Designing an antibody Fv against a glutaredoxin domain-containing protein from Eubacteriales

Target sequence: MKVIMYGTLICEDCVEALKVLEEKKIDVDFRDFNEKTENIKGFLKYRDELAMFDEIKKENKIGIPCFVLEDETITLDVEEVMKKAECE

Starting heavy and light chains, each numbered sequentially: VH: EVQLVESGGGLVQPGGSLRLSCVASGFNLNKRSMNWVRQAPGKGLEWLSYIYRSGTIIYYADSVKGRFTISRDNAKNSMYLQMNSLRAEDTAVYYCVRDPANNIWLPGADQPGSWGQGTLVTVSS VL: DIVMTQSPLSLPVTPGEPASISCRSSQSTKLKYLDLLDWYLQKPGQSPQLLIYLASIRASGVPDRFSGSGSGTDFTLKISRVEAEDVGVYYCMQNGFQWTFGQGTRLEIK

Computed backbone of the complex, before any changes:
């Protein structure tokens, strides 16, 4: 299973997510905000449009790590990524 | 301030069971993964188990797999280690440790690697 | 499993002199560009306390006489001038998944 992850290694939750996904041999396409501004812009298209981020924005949170799965499911929880990996 | 307090240690015979508790304060346990680490008297440190913040992703060291069970109760801000089929080599101080996720931009009050003070388990006839 | 090997295991030091502790991992400790290598000090009768994380970053409140260096598999902790309160056992730990610790280095004042 392949998954896109938006985030940055400054973020604790992003580092933990990468550790867990690598242990499970999940193929992570990491869209690192520190590498390219295009990765930030790609994330912001989701964050600015999807209602799932409304509470995130109210709480002044970034909303990372953000995972985009092959079926286009979007989640902020590595556990959901792990569940889908087990079904494949 | 982050604090972790272990309890439930004591003297137990080989083959017996104990349940250790770890109570967290100064942070919400439901937002952090947790670990157990032990140290036999006069020996080094040994990682035992990891539990994800939701409780559904769990790993064990080979030395305790099948005998120990990690769990958490986020409503009580607590983590547990159920230890069964205890052996003399399980004699150690047991620490709960907050999983730090390595981070270059640490705020001083939320440092990774917070440890409790430990609880002693002695397995002896 | 990743094996962490420390040397020396015993380190008697005269106060005011430098000390150096080596840690070698059997596999790379990198996650992307991060070196997931921590150093801990366990003072007598206490739980371990973090000194250095990500190979080289001092934890809050740690004096700048402590420094960490290295990358990949080879790491060094240095104390530029050992003080009496530095006595204890020093551990390196790979902080990837399923943590592993070095054997420890006991630093003593001679």
């Amino acid at each position: 299973m392949k998954v896109i992850m938006y985030g940055t290694l400054i973020c604790e939750d992003c580092v933990e997510a990468l550790k867990v996904l690598e242990e499970k041999k999940i193929d992570v396409d990491f869209r690192d905000f520190n590498e390219k501004t295009e990765n930030i812009k790609g994330f912001l298209k989701y964050r600015d449009e999807l209602a799932m981020f409304d509470e995130i924005k109210k709480e002044n949170k970034i909303g990372i790590p953000c995972f985009v799965l092959e079926d286009e499911t979007i989640t902020l929880d590595v556990e959901e990524v792990m569940k889908k990996a087990e079904c494949e | 301030e982050v604090q972790l307090v272990e309890s439930g240690g004591g003297l137990v015979q080989p083959g017996g069971s104990l349940r250790l508790s770890c109570v967290a304060s100064g942070f919400n346990l439901n937002k952090r993964s947790m670990n157990w680490v032990r140290q036999a008297p006069g020996k080094g440190l040994e990682w035992l188990s990891y539990i994800y913040r939701s409780g559904t992703i769990i790993y064990y060291a080979d030395s305790v797999k099948g005998r120990f069970t990690i769990s958490r109760d986020n409503a009580k801000n607590s983590m547990y280690l159920q230890m069964n089929s205890l052996r003399a080599e399980d004699t150690a101080v047991y620490y709960c440790v907050r999983d730090p996720a390595n981070n270059i931009w640490l705020p001083g009050a939320d440092q990774p690697g917070s440890w409790g003070q430990g609880t002693l388990v002695t397995v002896s006839s | 499993d990743i094996v962490m090997t420390q040397s020396p295991l015993s380190l008697p030091v005269t106060p005011g002199e430098p000390a150096s502790i080596s840690c070698r991992s059997s596999q790379s400790t990198k996650l992307k560009y991060l070196d997931l290598l921590d150093w801990y000090l366990q003072k007598p009768g206490q739980s371990p306390q973090l000194l250095i994380y990500l190979a080289s970053i001092r934890a809050s409140g740690v004096p700048d006489r402590f420094s960490g260096s290295g990358s990949g598999t080879d790491f060094t902790l240095k104390i530029s001038r050992v003080e009496a309160e530095d006595v204890g056992v020093y551990y390196c730990m790979q902080n990837g998944f399923q943590w592993t610790f070095g054997q420890g280095t006991r630093l003593e004042i001679k």

Every structure and binding effect described here is predicted by computation, not measured.

Mutant 1. Computationally, the binder carrying heavy-chain tyrosine 52 to lysine, heavy-chain isoleucine 57 to glycine and light-chain leucine 31 to isoleucine binds less favorably than the starting design, which remains the running best. In CDR-H2, Tyr52 packs against target Glu16 and Val78 and hydrogen-bonds to Asp77, whereas lysine only grazes Asp13 and Glu16. Gly57 retains little contact, and Ile31 trades target Val15 for Glu22. Lost aromatic packing is a plausible cause, though the edits cannot be separated.

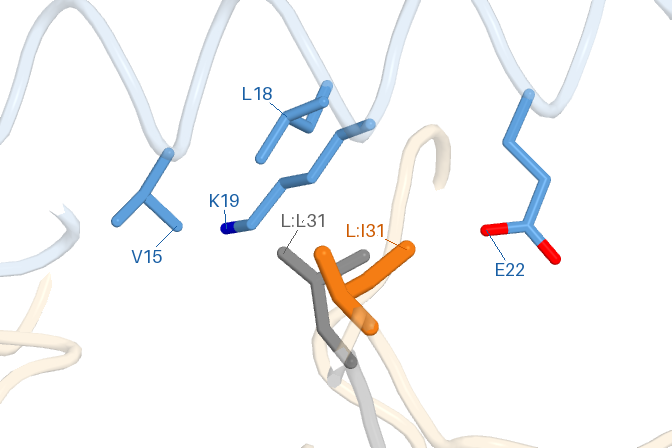
Light-chain leucine 31 to isoleucine near target Val15, Leu18, Lys19 and Glu22, with the old side chain gray, the new one orange and target residues blue. In every panel, a dashed line is a polar contact in that particular model; the text counts only contacts that most of the models share.

Mutant 2. In this binder, heavy-chain alanine 101 to serine is predicted to leave binding about the same. This CDR-H3 residue still packs against target Glu12 and adds a hydrogen bond to it. The bond may merely replace one with water, and the edit is not kept.

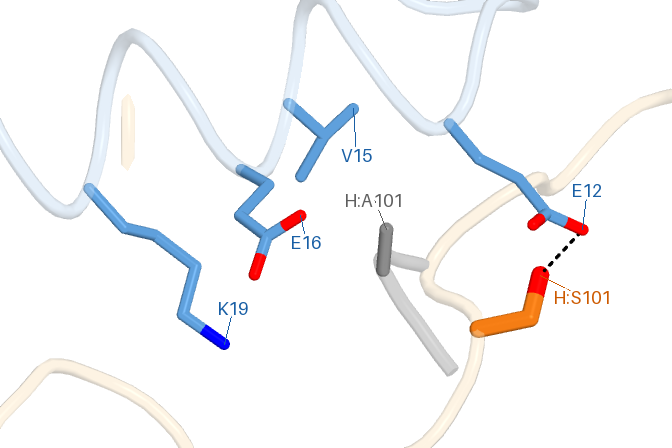
Heavy-chain alanine 101 to serine, with target Glu12, Val15, Glu16 and Lys19.

Mutant 3. Here's what heavy-chain asparagine 103 to threonine does to this binder: it raises predicted affinity, giving a new running best. Both residues hydrogen-bond to the backbone of target Ile10 and pack against Ile10 and Glu12, so their contacts do not explain the gain. Light-chain Leu34 now meets target Val15, but it also does so in mutant 2. Threonine's branched side chain may steady CDR-H3.

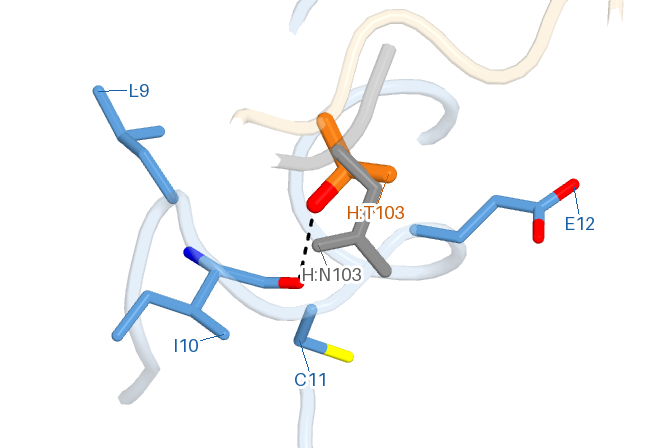
Heavy-chain asparagine 103 to threonine, with target Leu9, Ile10, Cys11 and Glu12.

Mutant 4. When heavy-chain serine 54 to aspartate and light-chain asparagine 95 to glutamine are introduced into the running best, predicted binding declines, and both are dropped. Gln95 preserves a backbone hydrogen bond to target Lys19. Asp54, however, gives up serine's hydrogen bond to target Glu79 and places a negative charge near Asp77, while heavy-chain Thr56 also loses its bond to Glu79. Repulsion from this acidic patch probably contributes.

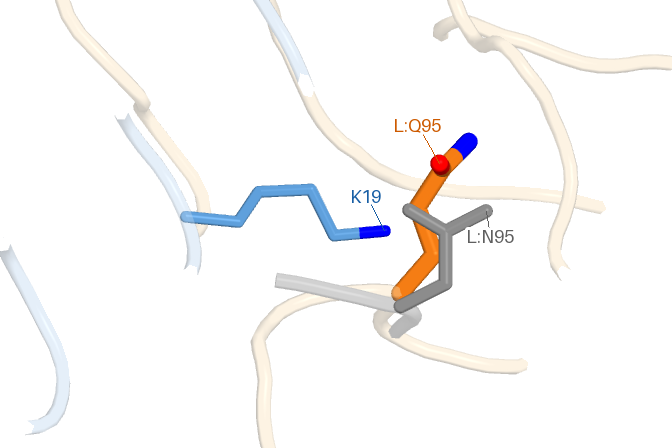
Light-chain asparagine 95 to glutamine, with target Lys19.

Mutant 5. The binder carrying heavy-chain serine 54 to asparagine, light-chain tyrosine 33 to methionine and light-chain glutamine 98 to phenylalanine is computed to bind unfavorably compared with the running best. Asn54 loses the hydrogen bond to target Glu79, and Met33 only brushes Leu9, where the tyrosine ring packs. Phe98 lies against target Glu23 without glutamine's hydrogen bond. Any of these losses could matter, and none of the edits is kept.

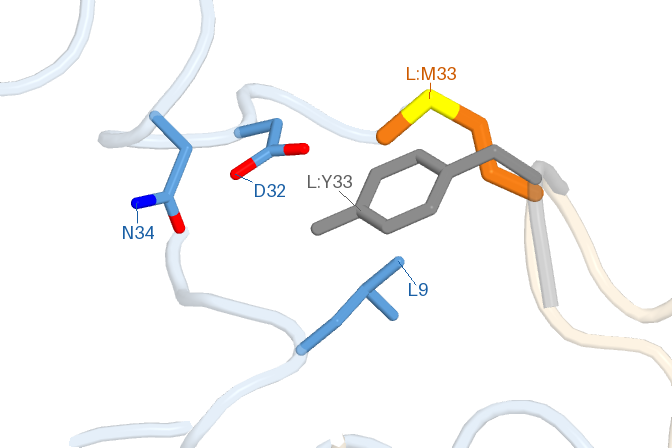
Light-chain tyrosine 33 to methionine, with target Leu9, Asp32 and Asn34.

Mutant 6. In this binder, which now has heavy-chain Thr103, heavy-chain alanine 101 to serine does not appreciably alter predicted binding. Serine exchanges alanine's packing on target Glu12 for a hydrogen bond, and heavy-chain Leu106 comes to rest against that glutamate. The exchange appears even, and alanine stays.

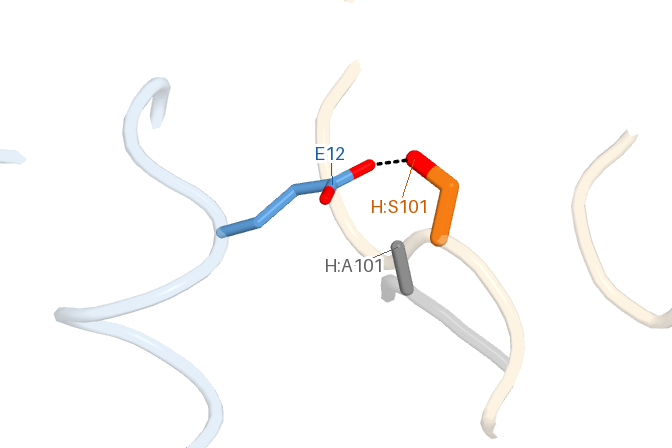
Heavy-chain alanine 101 to serine, with target Glu12.

Mutant 7. Here's what heavy-chain arginine 32 to histidine and tyrosine 50 to methionine do together: they keep predicted affinity roughly unchanged. Arg32's salt bridge to target Glu12 and Tyr50's hydrogen bond to Glu16 disappear, and neither replacement makes a lasting contact. Meanwhile, heavy-chain Tyr52 gains packing on target Val20, and the backbones of Ser54 and Thr56 bond to Glu79, perhaps compensating. Neither edit is carried forward.

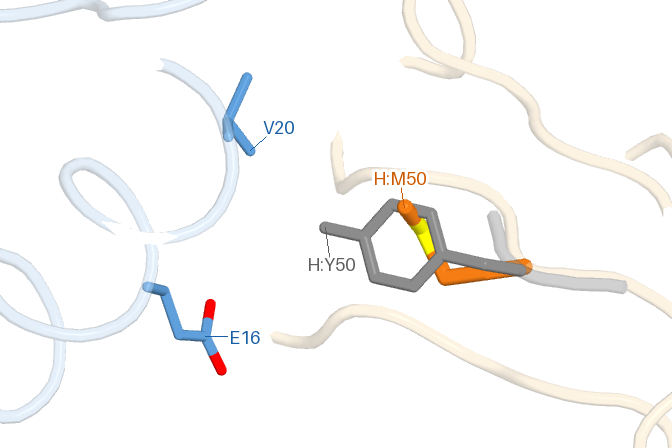
Heavy-chain tyrosine 50 to methionine, with target Glu16 and Val20.

Mutant 8. When light-chain threonine 29 to valine, lysine 32 to glutamate and glycine 96 to threonine are introduced, modelled binding improves, and all three join the running best. Position 29 stays clear of the target, and position 96 only skims its Lys19. In CDR-L1, Glu32 packs on target Leu9 and Phe30 as lysine does, though no longer on Leu18, suggesting that the side chain's carbon stem makes the contact. Light-chain Phe97 gains packing on target Val20, but the contacts single out no edit as the cause.

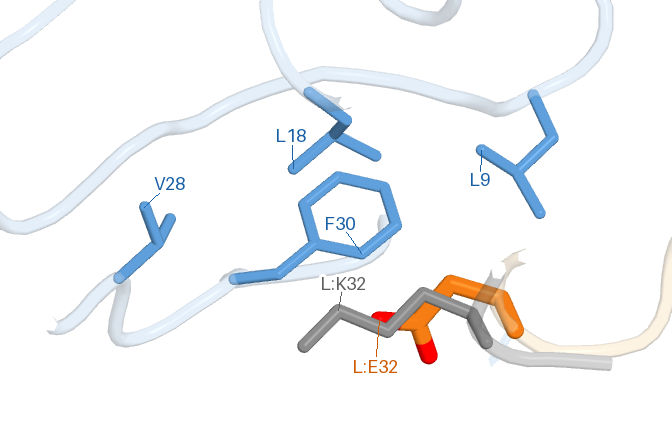
Light-chain lysine 32 to glutamate, with target Leu9, Leu18, Val28 and Phe30.

Mutant 9. Computationally, the binder carrying heavy-chain serine 33 to arginine and aspartate 99 to lysine binds less well than the running best, so both are discarded. Arg33 replaces a hydrogen bond to target Glu16 with a salt bridge, but heavy-chain Tyr50 and Tyr52 lose their hold on that residue, possibly crowded out. Reversing the charge at 99 swaps a like-charge neighbor, target Glu16, for another, Lys19. Heavy-chain Thr103 also loses a bond to the backbone of target Leu9.

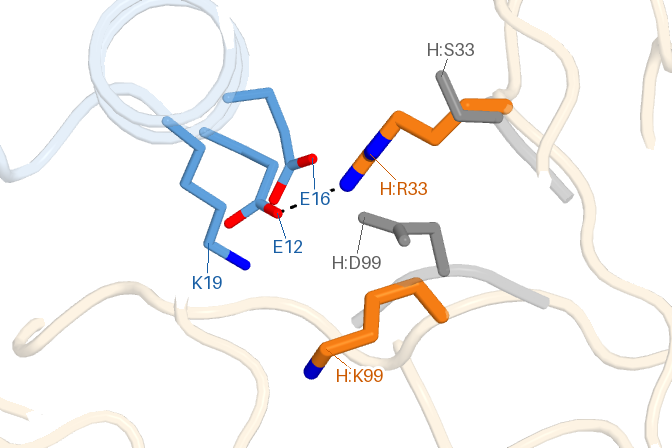
Heavy-chain serine 33 to arginine and aspartate 99 to lysine, with target Glu12, Glu16 and Lys19.

Mutant 10. In this binder, heavy-chain arginine 53 to lysine, heavy-chain isoleucine 57 to valine and light-chain phenylalanine 97 to leucine together boost predicted binding and are carried forward. Lys53 keeps the salt bridge to target Asp13 and adds one to Glu16. Val57 packs on target Met82 instead of Glu79, while Leu97 covers the same helical patch as phenylalanine: Lys19, Val20 and Glu23. Heavy-chain Tyr52 and light-chain Leu31 gain packing too, so the smaller side chains may let the surfaces settle together.

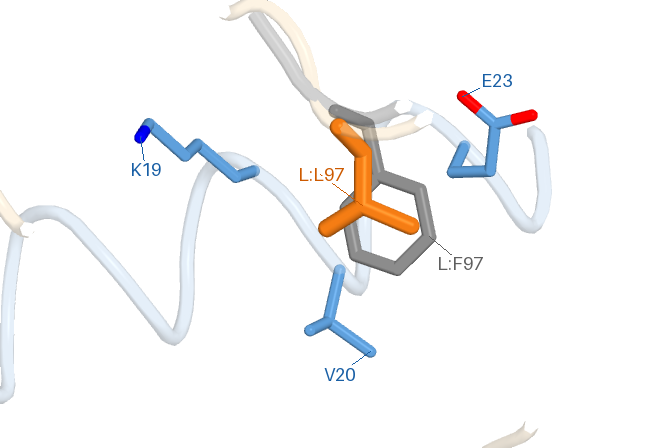
Light-chain phenylalanine 97 to leucine, with target Lys19, Val20 and Glu23.

Mutant 11. Here's what heavy-chain threonine 56 to glycine and light-chain glutamine 98 to leucine do: they raise predicted affinity, and this becomes the running best. Gly56 gives up a hydrogen bond and packing with target Glu79, and Leu98 packs on Glu23 without glutamine's hydrogen bond. Heavy-chain Lys53 also loses its bridge to target Glu16. In return, heavy-chain Val57 packs on Glu79 and the heavy-chain Asn102 backbone bonds to Glu12. The surrendered polar contacts may be worth less than the adjusted fit.

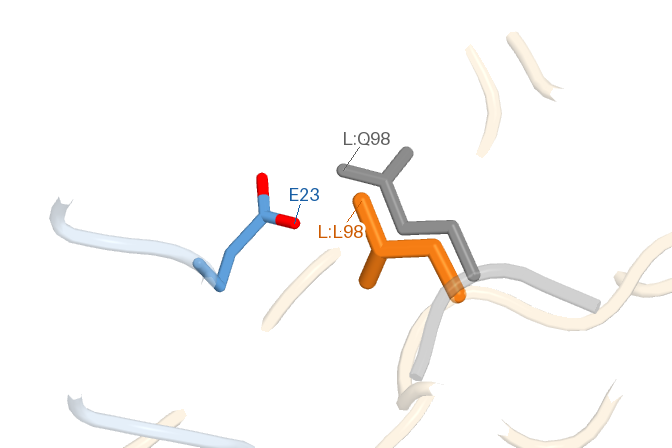
Light-chain glutamine 98 to leucine, with target Glu23.

Mutant 12. When heavy-chain isoleucine 104 to leucine is introduced into the running best, predicted binding holds steady. Neither side chain makes a persistent contact with the target, so exchanging these similar hydrophobic residues probably changes little. Isoleucine is retained.

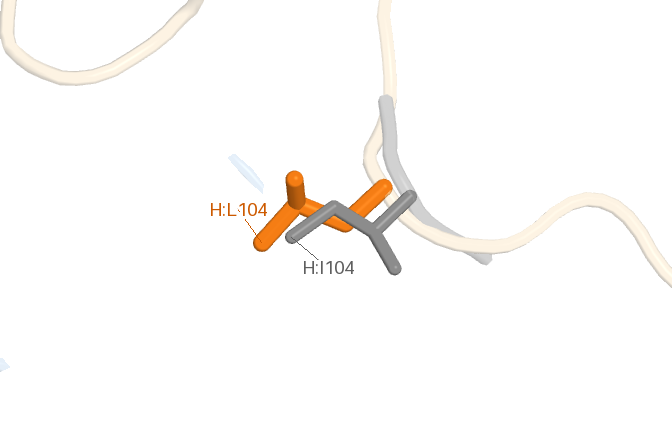
Heavy-chain isoleucine 104 to leucine, with no target residue near enough to be drawn.

Mutant 13. The binder carrying heavy-chain arginine 32 to tyrosine and alanine 101 to serine is modelled to bind unfavorably compared with the running best, and is set aside. By now Arg32 only grazes target Glu12, as does its replacement. Ser101 packs against Glu12 more than alanine does, but heavy-chain Asn102 loses its backbone bond there. Removing a positive charge near this glutamate may be costly.

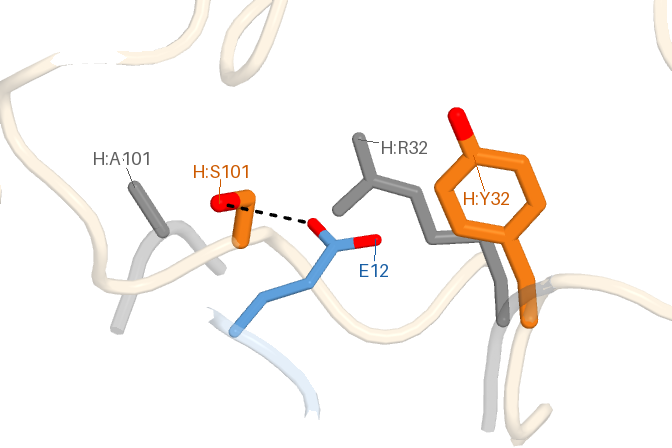
Heavy-chain alanine 101 to serine and arginine 32 to tyrosine, with target Glu12.

Mutant 14. In this binder, heavy-chain arginine 32 to tyrosine, tryptophan 105 to glutamine and aspartate 110 to arginine leave predicted binding much as it is, and are not adopted. Gln105 trades tryptophan's packing on target Ile10 for a hydrogen bond to Glu12, and Arg110 forms a salt bridge to Glu12 where aspartate makes no steady contact. These gains may offset the loss of Arg32's charge, the tryptophan packing and the heavy-chain Asn102 backbone bond.

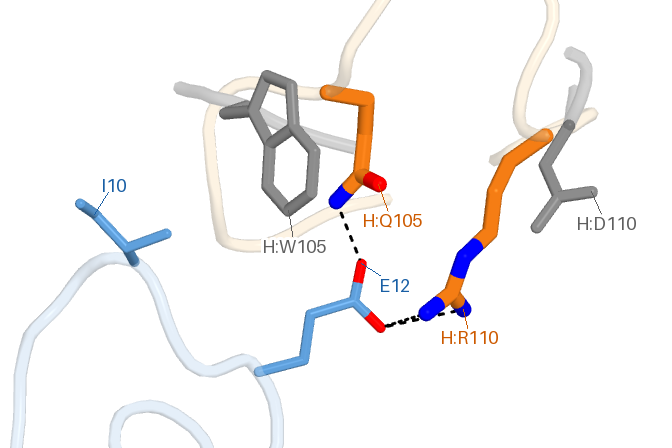
Heavy-chain tryptophan 105 to glutamine and aspartate 110 to arginine, with target Ile10 and Glu12.

Mutant 15. Here's what heavy-chain arginine 32 to tyrosine, alanine 101 to serine and isoleucine 104 to leucine do: they lower predicted affinity, and the running best stands. Ser101 both packs on and hydrogen-bonds to target Glu12, while Leu104 stays off the target and heavy-chain Asn102 again loses its backbone bond. The serine and leucine edits are each neutral alone in earlier mutants, which points toward Tyr32.

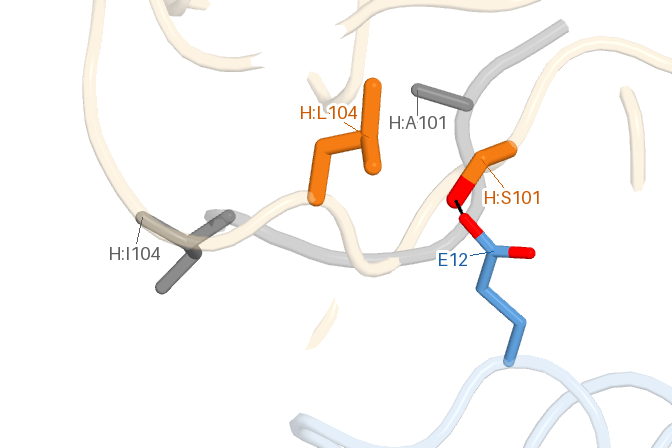
Heavy-chain alanine 101 to serine and isoleucine 104 to leucine, with target Glu12.

Mutant 16. When heavy-chain arginine 32 to tyrosine is introduced alone, computed binding declines, so arginine stays. Its faint contact with target Glu12 vanishes, along with the heavy-chain Asn102 backbone bond. This isolates the edit as unfavorable here. Arginine may attract the acidic surface from a distance, although mutant 7 shows that an earlier design tolerates histidine when Tyr50 also changes.

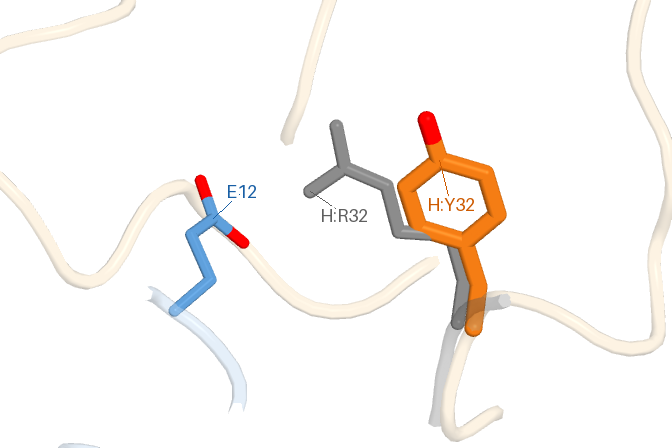
Heavy-chain arginine 32 to tyrosine, with target Glu12.

Mutant 17. Computationally, the binder carrying light-chain leucine 97 to phenylalanine binds less favorably than the running best, which keeps leucine. Both side chains pack on target Lys19, Val20 and Glu23, but with the ring, heavy-chain Asn102 loses its backbone bond to Glu12. The bulkier residue may shift how the antibody sits. This reversal supports a contribution from leucine in mutant 10.

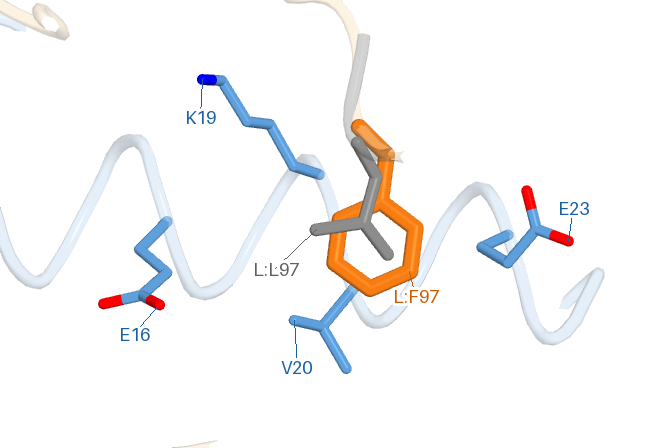
Light-chain leucine 97 to phenylalanine, with target Glu16, Lys19, Val20 and Glu23.

The best design overall is mutant 11, which accumulates the edits of mutants 3, 8, 10 and 11. It is predicted to bind far better than the starting design, with a confidently modelled interface.

Final sequences: VH: EVQLVESGGGLVQPGGSLRLSCVASGFNLNKRSMNWVRQAPGKGLEWLSYIYKSGGVIYYADSVKGRFTISRDNAKNSMYLQMNSLRAEDTAVYYCVRDPANTIWLPGADQPGSWGQGTLVTVSS VL: DIVMTQSPLSLPVTPGEPASISCRSSQSVKLEYLDLLDWYLQKPGQSPQLLIYLASIRASGVPDRFSGSGSGTDFTLKISRVEAEDVGVYYCMQNTLLWTFGQGTRLEIK

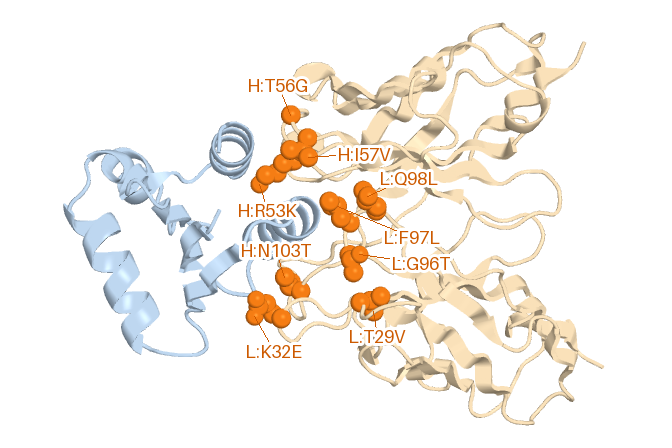
The whole final complex, with the target pale blue, the binder pale orange and side chains that differ from the start as orange spheres.

Against this target, the predictions favor polar partners for the acidic start of the helix running from Glu12 to Lys24. Heavy-chain Ser33, Tyr50 and Asn102 hydrogen-bond to target Glu16, Lys53 pairs with Asp13, and Asn102 and Thr103 engage Glu12. Threonine is preferred to asparagine at heavy-chain 103, and arginine to tyrosine at 32.

Farther along that helix, the predictions favor moderately sized aliphatic side chains, with light-chain Leu97 and Leu98 lying across target Lys19, Val20 and Glu23, and light-chain Asn95 bonding to Lys19. The target's Leu9 and Ile10 loop is covered by light-chain Tyr33 and Leu34 and heavy-chain Trp105. At the helix bearing target Val78, Glu79 and Met82, the favored heavy-chain arrangement is an aromatic Tyr52, a small hydrogen-bonding Ser54 and a compact Val57.

The predictions argue against phenylalanine at light-chain 97. Less certainly, because these edits come in groups, they disfavor a negative charge at heavy-chain 54, long basic residues at heavy-chain 33 and 99, and removing the rings of heavy-chain Tyr52 or light-chain Tyr33. An added hydrogen bond or salt bridge is not enough to improve predicted binding, and is best judged together with what happens to the neighboring contacts.